User: How does a binder cover an oily helical surface while satisfying the polar and charged groups around it? The target is a YbjN domain-containing protein from Bacteroidota.

Target: MELTQLVYNIEQAIHDLGVDPQTAKGEELGQWFLMRNETSIFIDAWNAEQKSPWNYFIFDTDKSTFQLTIPFCYAPTLKREAFLEELLTVNLNLLYGKFTYNSKDNVVALVYRVPGDAFRHTELGNIVDALLYYAEMAYHVLKDEFQLKRIETEGQ

Starting minibinder: SSSSSSSSSSSSASIAALASSPLFQNFVLFGAFPMERYAKTPEAKEEFFELFFKLAKKYFGVEDEEELDRVLDVAAEQSEPLKKAVEILKSYKR

Predicted complex (target, then binder):
Amino acid sequence: MELTQLVYNIEQAIHDLGVDPQTAKGEELGQWFLMRNETSIFIDAWNAEQKSPWNYFIFDTDKSTFQLTIPFCYAPTLKREAFLEELLTVNLNLLYGKFTYNSKDNVVALVYRVPGDAFRHTELGNIVDALLYYAEMAYHVLKDEFQLKRIETEGQ
Amino acid sequence: SSSSSSSSSSSSASIAALASSPLFQNFVLFGAFPMERYAKTPEAKEEFFELFFKLAKKYFGVEDEEELDRVLDVAAEQSEPLKKAVEILKSYKR
Repeated sequence: MELTQLVYNIEQAIHDLGVDPQTAKGEELGQWFLMRNETSIFIDAWNAEQKSPWNYFIFDTDKSTFQLTIPFCYAPTLKREAFLEELLTVNLNLLYGKFTYNSKDNVVALVYRVPGDAFRHTELGNIVDALLYYAEMAYHVLKDEFQLKRIETEGQ
Repeated sequence: SSSSSSSSSSSSASIAALASSPLFQNFVLFGAFPMERYAKTPEAKEEFFELFFKLAKKYFGVEDEEELDRVLDVAAEQSEPLKKAVEILKSYKR
């Protein structure tokens, strides 16, 4: 799927969520930002021909990639290994996406990434809602043992 | 859900449709199995069920606890993992 078609499909999906896609656009093509249930949602689309941070796994230059990211928390300074191990266990039960950890910024996030051809614009609401209730349940259960701080946008 | 949101009454068809939804079934499984390890006291179990019920209202339009119990009972008939998950969740009540 060409990047232009994926961008069109994403903007249809954002509109179906009741959000004006033009207000959700980021600074560059293929970037969107949404707020849903007081939670930040980031959407990215890119082409394999563009140098992406994840290009090691792209083998077809005519194909685009869809990614949805929900920031969750900063990894704790104490019990970090135990916390990350618990997140890997939780991942076994997710229908969509996975918990990820980026050591460069210490951010734990829920990430859903698929080829653009696999993204169905009618599924965006289901994907978002699933990742949101994963975040709400996992945070509730884990926050006190690991002293987590939820990542939220300003304006709470 | 479809592109239009409207108030719907809890009916047997509405209950069956929700109980058969893959998203709702995953919500039940996720609520029971990965979270069971962390709700060890009666207070923690009650707090988690309150959250689960709040989320069922928020994401699935469940109106009250009676409707939730009905949807969970129908879901439990559809597979053994769902049956076990529903038993766990109902054990958290009160």

Reply: This one lays helices 3 and 4 across target Y133, Y134, M137 and V141, with salt bridges to target E86 and E136. All structures and binding effects here are computed, not measured. Each mutant is compared with the reference, the best design so far. Mutations are always in the binder, and the partners they touch belong to the target.

User: What does L55F+K58R do?

Reply: In helix 4, L55 rests against E136 and M137, while K58 touches target N37 and pairs with E136. Predicted binding is much weaker. F55 meets Y133 and E136, R58 loses the salt bridge, and binder L23 leaves Y133. The larger side chains may disturb the fit.

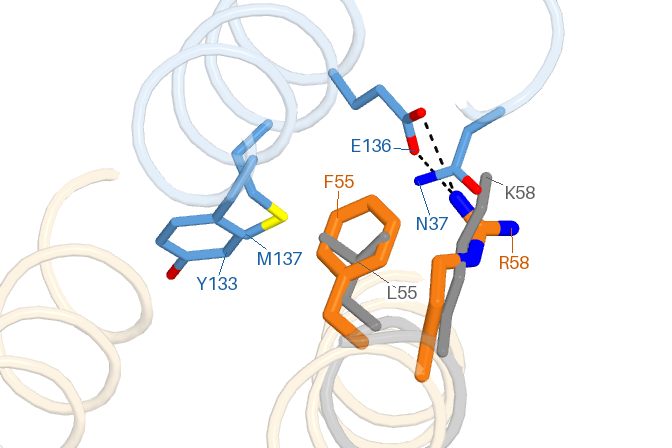
L55F+K58R near target N37, Y133, E136 and M137, with old side chains gray, new ones orange and target residues blue. Only one of the repeated predictions is pictured each time, with dashes for its possible hydrogen bonds; the text goes by what most predictions agree on, which may be fewer bonds.

User: And M35N+F60P?

Reply: M35 in helix 3 covers M137 and V141; F60 in helix 4 touches Y133. The modelled interface deteriorates sharply. Neither replacement holds a contact, so lost hydrophobic packing is a likely cause, and proline may also distort the helix.

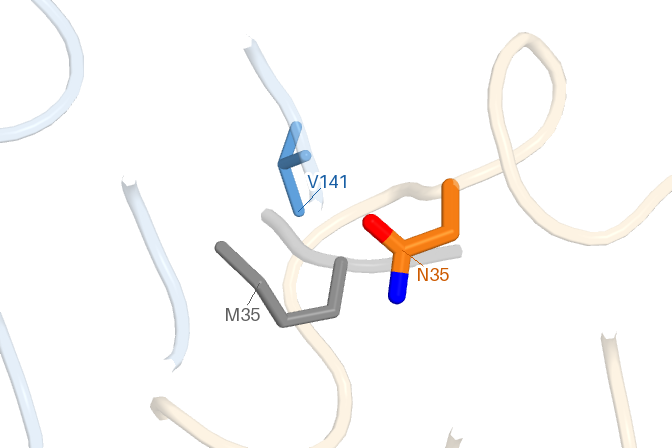
M35N near target V141, with the old binder superimposed on the new pose.

User: What about E47K+L55I?

Reply: E47 in helix 4 grazes H140, and L55 contacts E136 and M137. This mutant is far less likely to bind, by the model. K47 has no lasting partner, and I55 trades E136 for Y133. Either charge reversal or isoleucine's branching could be responsible.

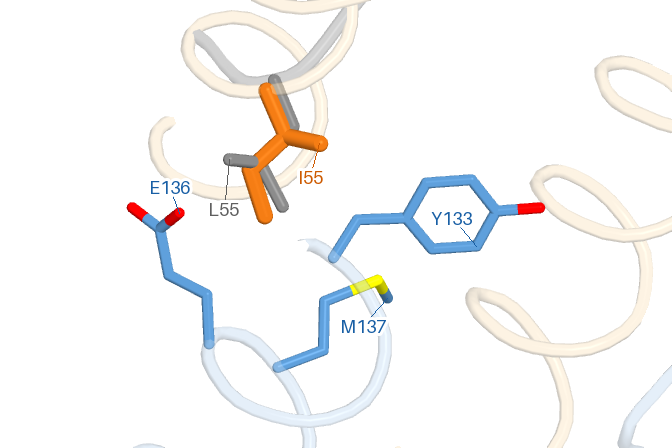
L55I beside target Y133, E136 and M137.

User: How does F30T+R37K fare?

Reply: In helix 3, F30 nestles among V90, N93, L94, Y134 and M137, while R37 pairs with E86. Predicted binding is weaker. K37 keeps the salt bridge, but T30 only skims the surface, suggesting that threonine is too small to replace the ring.

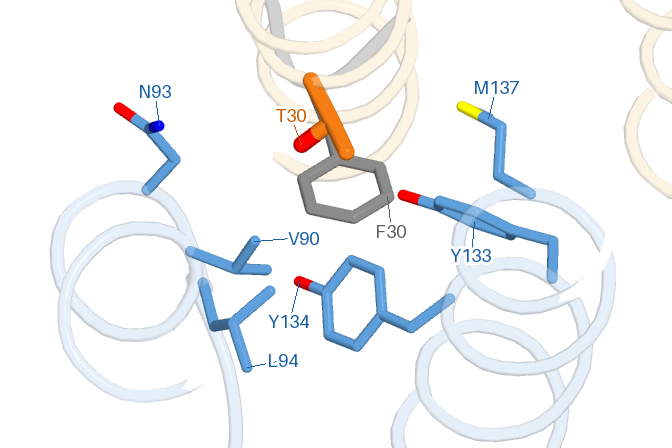
F30T among target V90, N93, L94, Y134 and M137.

User: What happens with E47N+L51I+Y59R?

Reply: Along helix 4, E47 brushes H140, L51 covers M137 and H140, and Y59 lies against D129, L132 and Y133 while hydrogen bonding to target N37 and E136. The combination is predicted to diminish binding greatly. No reliable pose emerges, so new contacts are unknown, though losing tyrosine's ring and hydroxyl is plausibly costly.

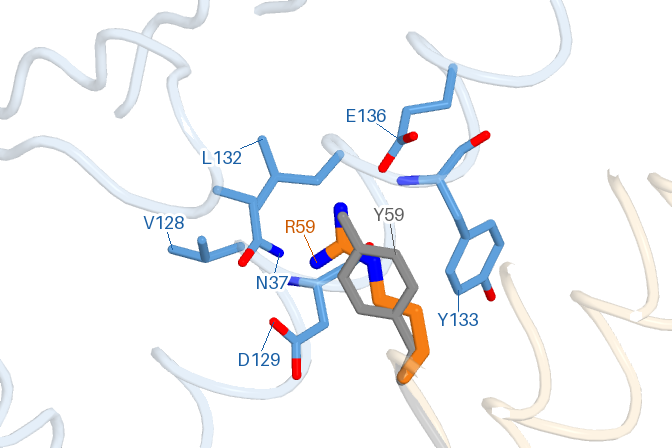
Y59R overlaid on the reference pose, near target N37, D129, L132, Y133 and E136.

User: And R37I+F60I?

Reply: R37 supplies the E86 salt bridge, and F60 leans on Y133. By the model, binding becomes much less likely. Neither isoleucine engages the target, and binder L23 and N26 lose contacts with Y133. Removing both a charge pair and aromatic packing probably loosens the two helices.

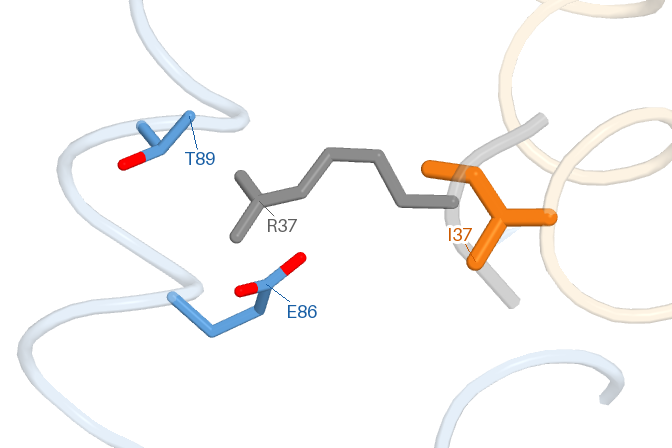
R37I near target E86 and T89.

User: What does M35F+E47H+K58N give?

Reply: M35 contacts M137 and V141, E47 skims H140, and K58 reaches target N37 and E136. Predicted binding is far weaker. None of the replacements keeps a partner. Binder K54 takes over the E136 salt bridge, apparently without making up the loss.

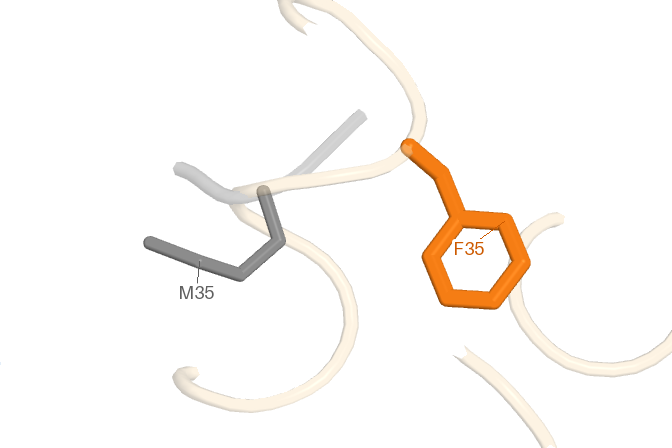
M35F, with the old binder superimposed on the new pose.

User: How about N26L+L51K+Y59S?

Reply: N26 in helix 3 touches L95 and hydrogen bonds to Y133, Y134 and the N93 backbone. L51 covers M137 and H140, and Y59 spans target N37, D129, L132, Y133 and E136. The modelled interface deteriorates severely. The binder cannot be placed with confidence, so lost hydrogen bonds and packing are only a possible explanation.

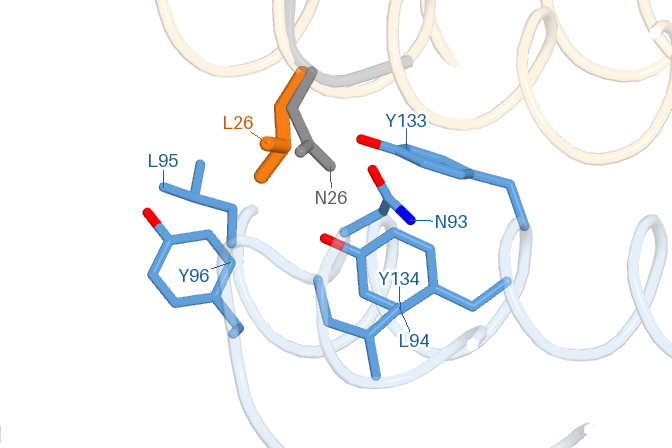
N26L overlaid on the reference pose, near target N93, L95, Y133 and Y134.

User: And F33M+R37A?

Reply: F33 in helix 3 just reaches N93, and R37 pairs with E86. These mutations are predicted to diminish binding substantially. M33 gains packing against V90 and N93, but A37 has no partner and binder M35 leaves V141. The missing salt bridge may outweigh the added packing.

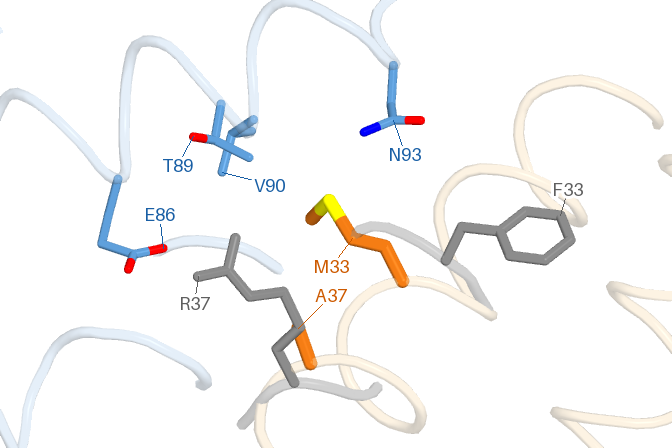
F33M+R37A beside target E86, T89, V90 and N93.

User: What comes of F27R+R37Y+E47R?

Reply: F27 in helix 3 sits on Y133 and M137, with a backbone hydrogen bond to Y133. R37 pairs with E86, and E47 grazes H140. Predicted binding is much weaker. There is no trustworthy pose to inspect, but a charged arginine would probably suit F27's oily surroundings poorly.

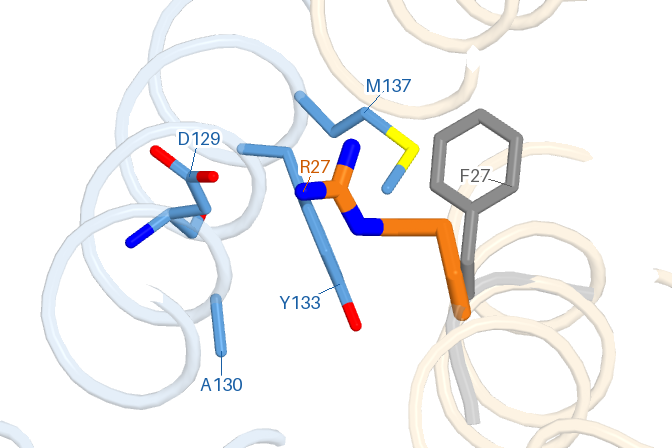
F27R overlaid on the reference pose, near target D129, A130, Y133 and M137.

User: What about N26D+E47D+Q78K?

Reply: N26 hydrogen bonds to Y133, Y134 and the N93 backbone, E47 brushes H140, and Q78 in helix 5 has no regular partner. The modelled interface improves, and this becomes the reference. D26 keeps its packing and both tyrosine bonds but loses the N93 bond, while D47 and K78 add no contacts. A carboxylate may accept stronger hydrogen bonds from the tyrosine hydroxyls, though no single mutation can be credited.

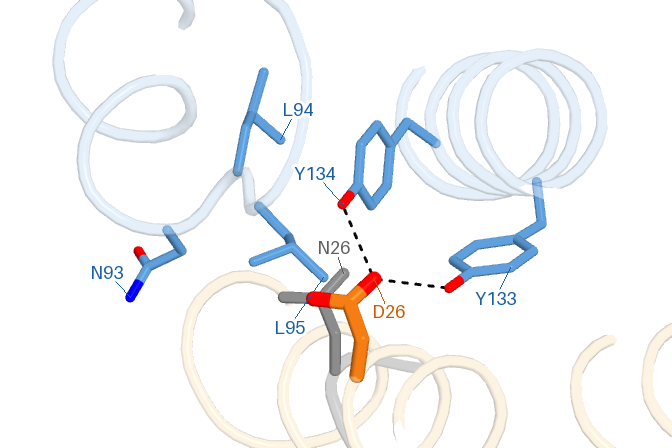
N26D among target N93, L95, Y133 and Y134.

User: How does D26S+F27Y+R37Y compare?

Reply: D26 bonds to Y133 and Y134, F27 covers Y133 and M137, and R37 pairs with E86. The model makes this mutant far less likely to bind. S26 retains only L95, Y27 only Y133, and Y37 nothing steady. Helix 3 seems to lose several anchors at once.

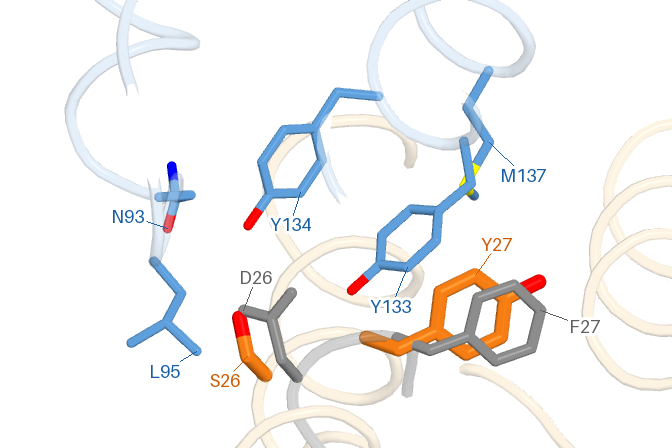
D26S+F27Y near target L95, Y133, Y134 and M137.

User: And P34V+L51H?

Reply: P34 in helix 3 touches N93, and L51 lies against M137 and H140. The pair is predicted to boost binding, so both mutations join the reference. V34 meets V141, while H51 sits against E136 and H140 and hydrogen bonds to the E136 backbone. Replacing proline may regularize the helix, and histidine may suit this polar rim, but their contributions cannot be separated.

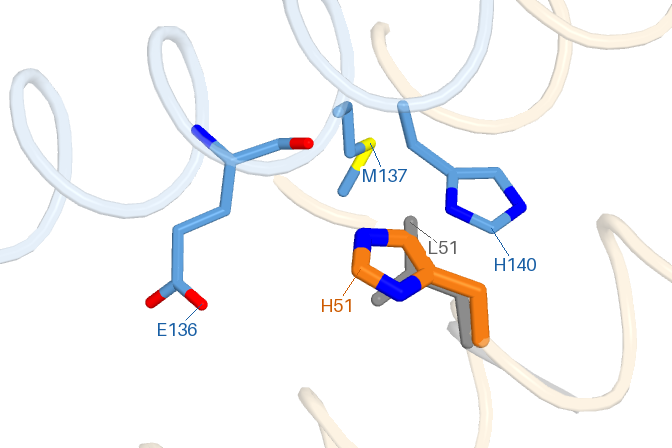
L51H beside target E136, M137 and H140.

User: What does F30W+L55F do?

Reply: F30 sits among V90, N93, L94, Y134 and M137, and L55 touches E136 and M137. Predicted binding is weaker. Both replacements keep those partners, and W30 adds packing and a hydrogen bond to Y133. However, binder Y59 loses target N37, and binder H51 switches its hydrogen bond from E136 to H140. Extra bulk may nudge helix 4 aside.

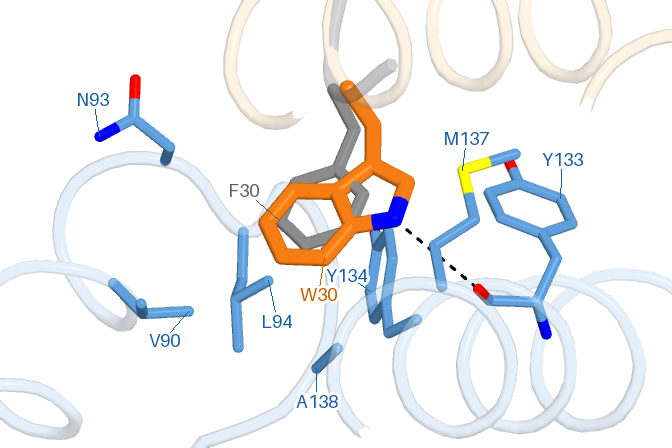
F30W among target V90, N93, L94, Y133, Y134 and M137.

User: How about S21D+H51N?

Reply: S21 lies in a loop without a steady partner; H51 touches H140 and bonds to the E136 backbone. Predicted binding is essentially unchanged, and the reference stays. D21 remains unengaged and N51 keeps only H140, suggesting that the backbone bond is dispensable.

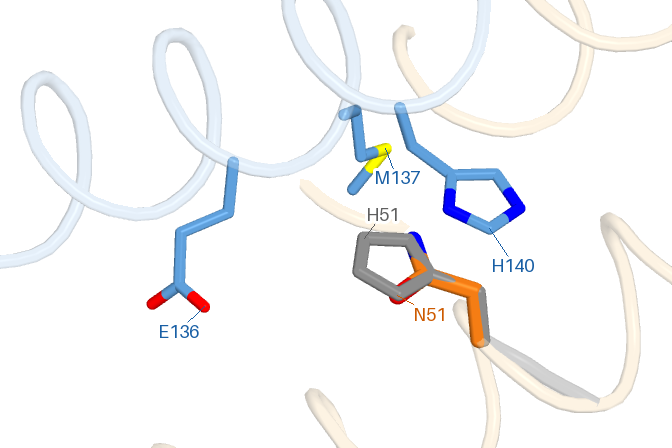
H51N near target E136, M137 and H140.

User: And D26S+D47R+F48Q?

Reply: D26 bonds to Y133 and Y134, D47 now hydrogen bonds to H140, and F48 in helix 4 covers M137 and V141. The modelled interface deteriorates. S26 keeps the Y134 bond but loses Y133, R47 has no partner, and Q48 merely brushes H140 and V141. Polar and hydrophobic losses may both contribute.

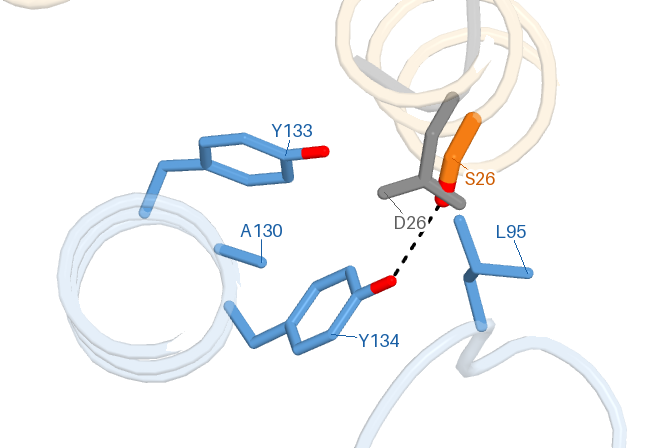
D26S near target L95, A130, Y133 and Y134.

User: Which design is best overall?

Reply: The one carrying N26D+P34V+E47D+L51H+Q78K, whose predicted binding is much stronger than the starting design's, with a confidently modelled interface.

Final sequence: SSSSSSSSSSSSASIAALASSPLFQDFVLFGAFVMERYAKTPEAKEDFFEHFFKLAKKYFGVEDEEELDRVLDVAAEKSEPLKKAVEILKSYKR

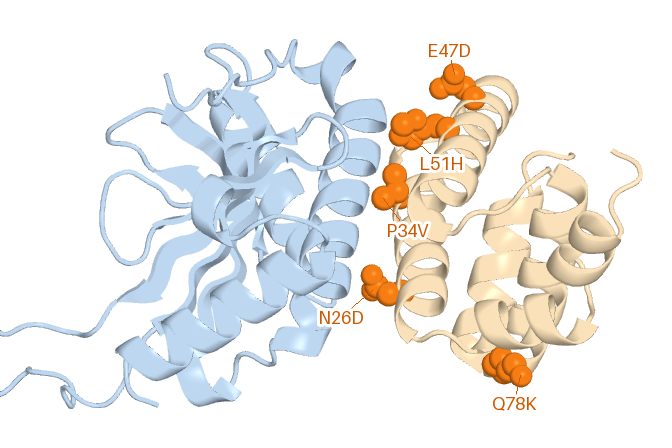
The final complex, with the target pale blue, the binder pale orange and side chains that differ from the start as orange spheres.

User: So what does this target want from a binder?

Reply: The predictions favor a closely fitted hydrophobic center, with binder F27, F30, F48, L55 and F60 covering the patch formed by target V90, Y133, Y134, M137 and V141. Around it they favor matched polar groups: an acceptor such as D26 for target Y133 and Y134, positive residues at binder 37 and 58 for target E86 and E136, and tyrosines at binder 38 and 59 that both pack and hydrogen bond. Valine fits at binder 34, and histidine or asparagine at 51.

They disfavor mutants that remove the central rings or binder M35, give up the E86 salt bridge, or put bulkier or beta-branched residues at binder 55. Added contacts alone do not ensure stronger predicted binding. Because every mutant combines changes, these preferences for individual positions remain inferences.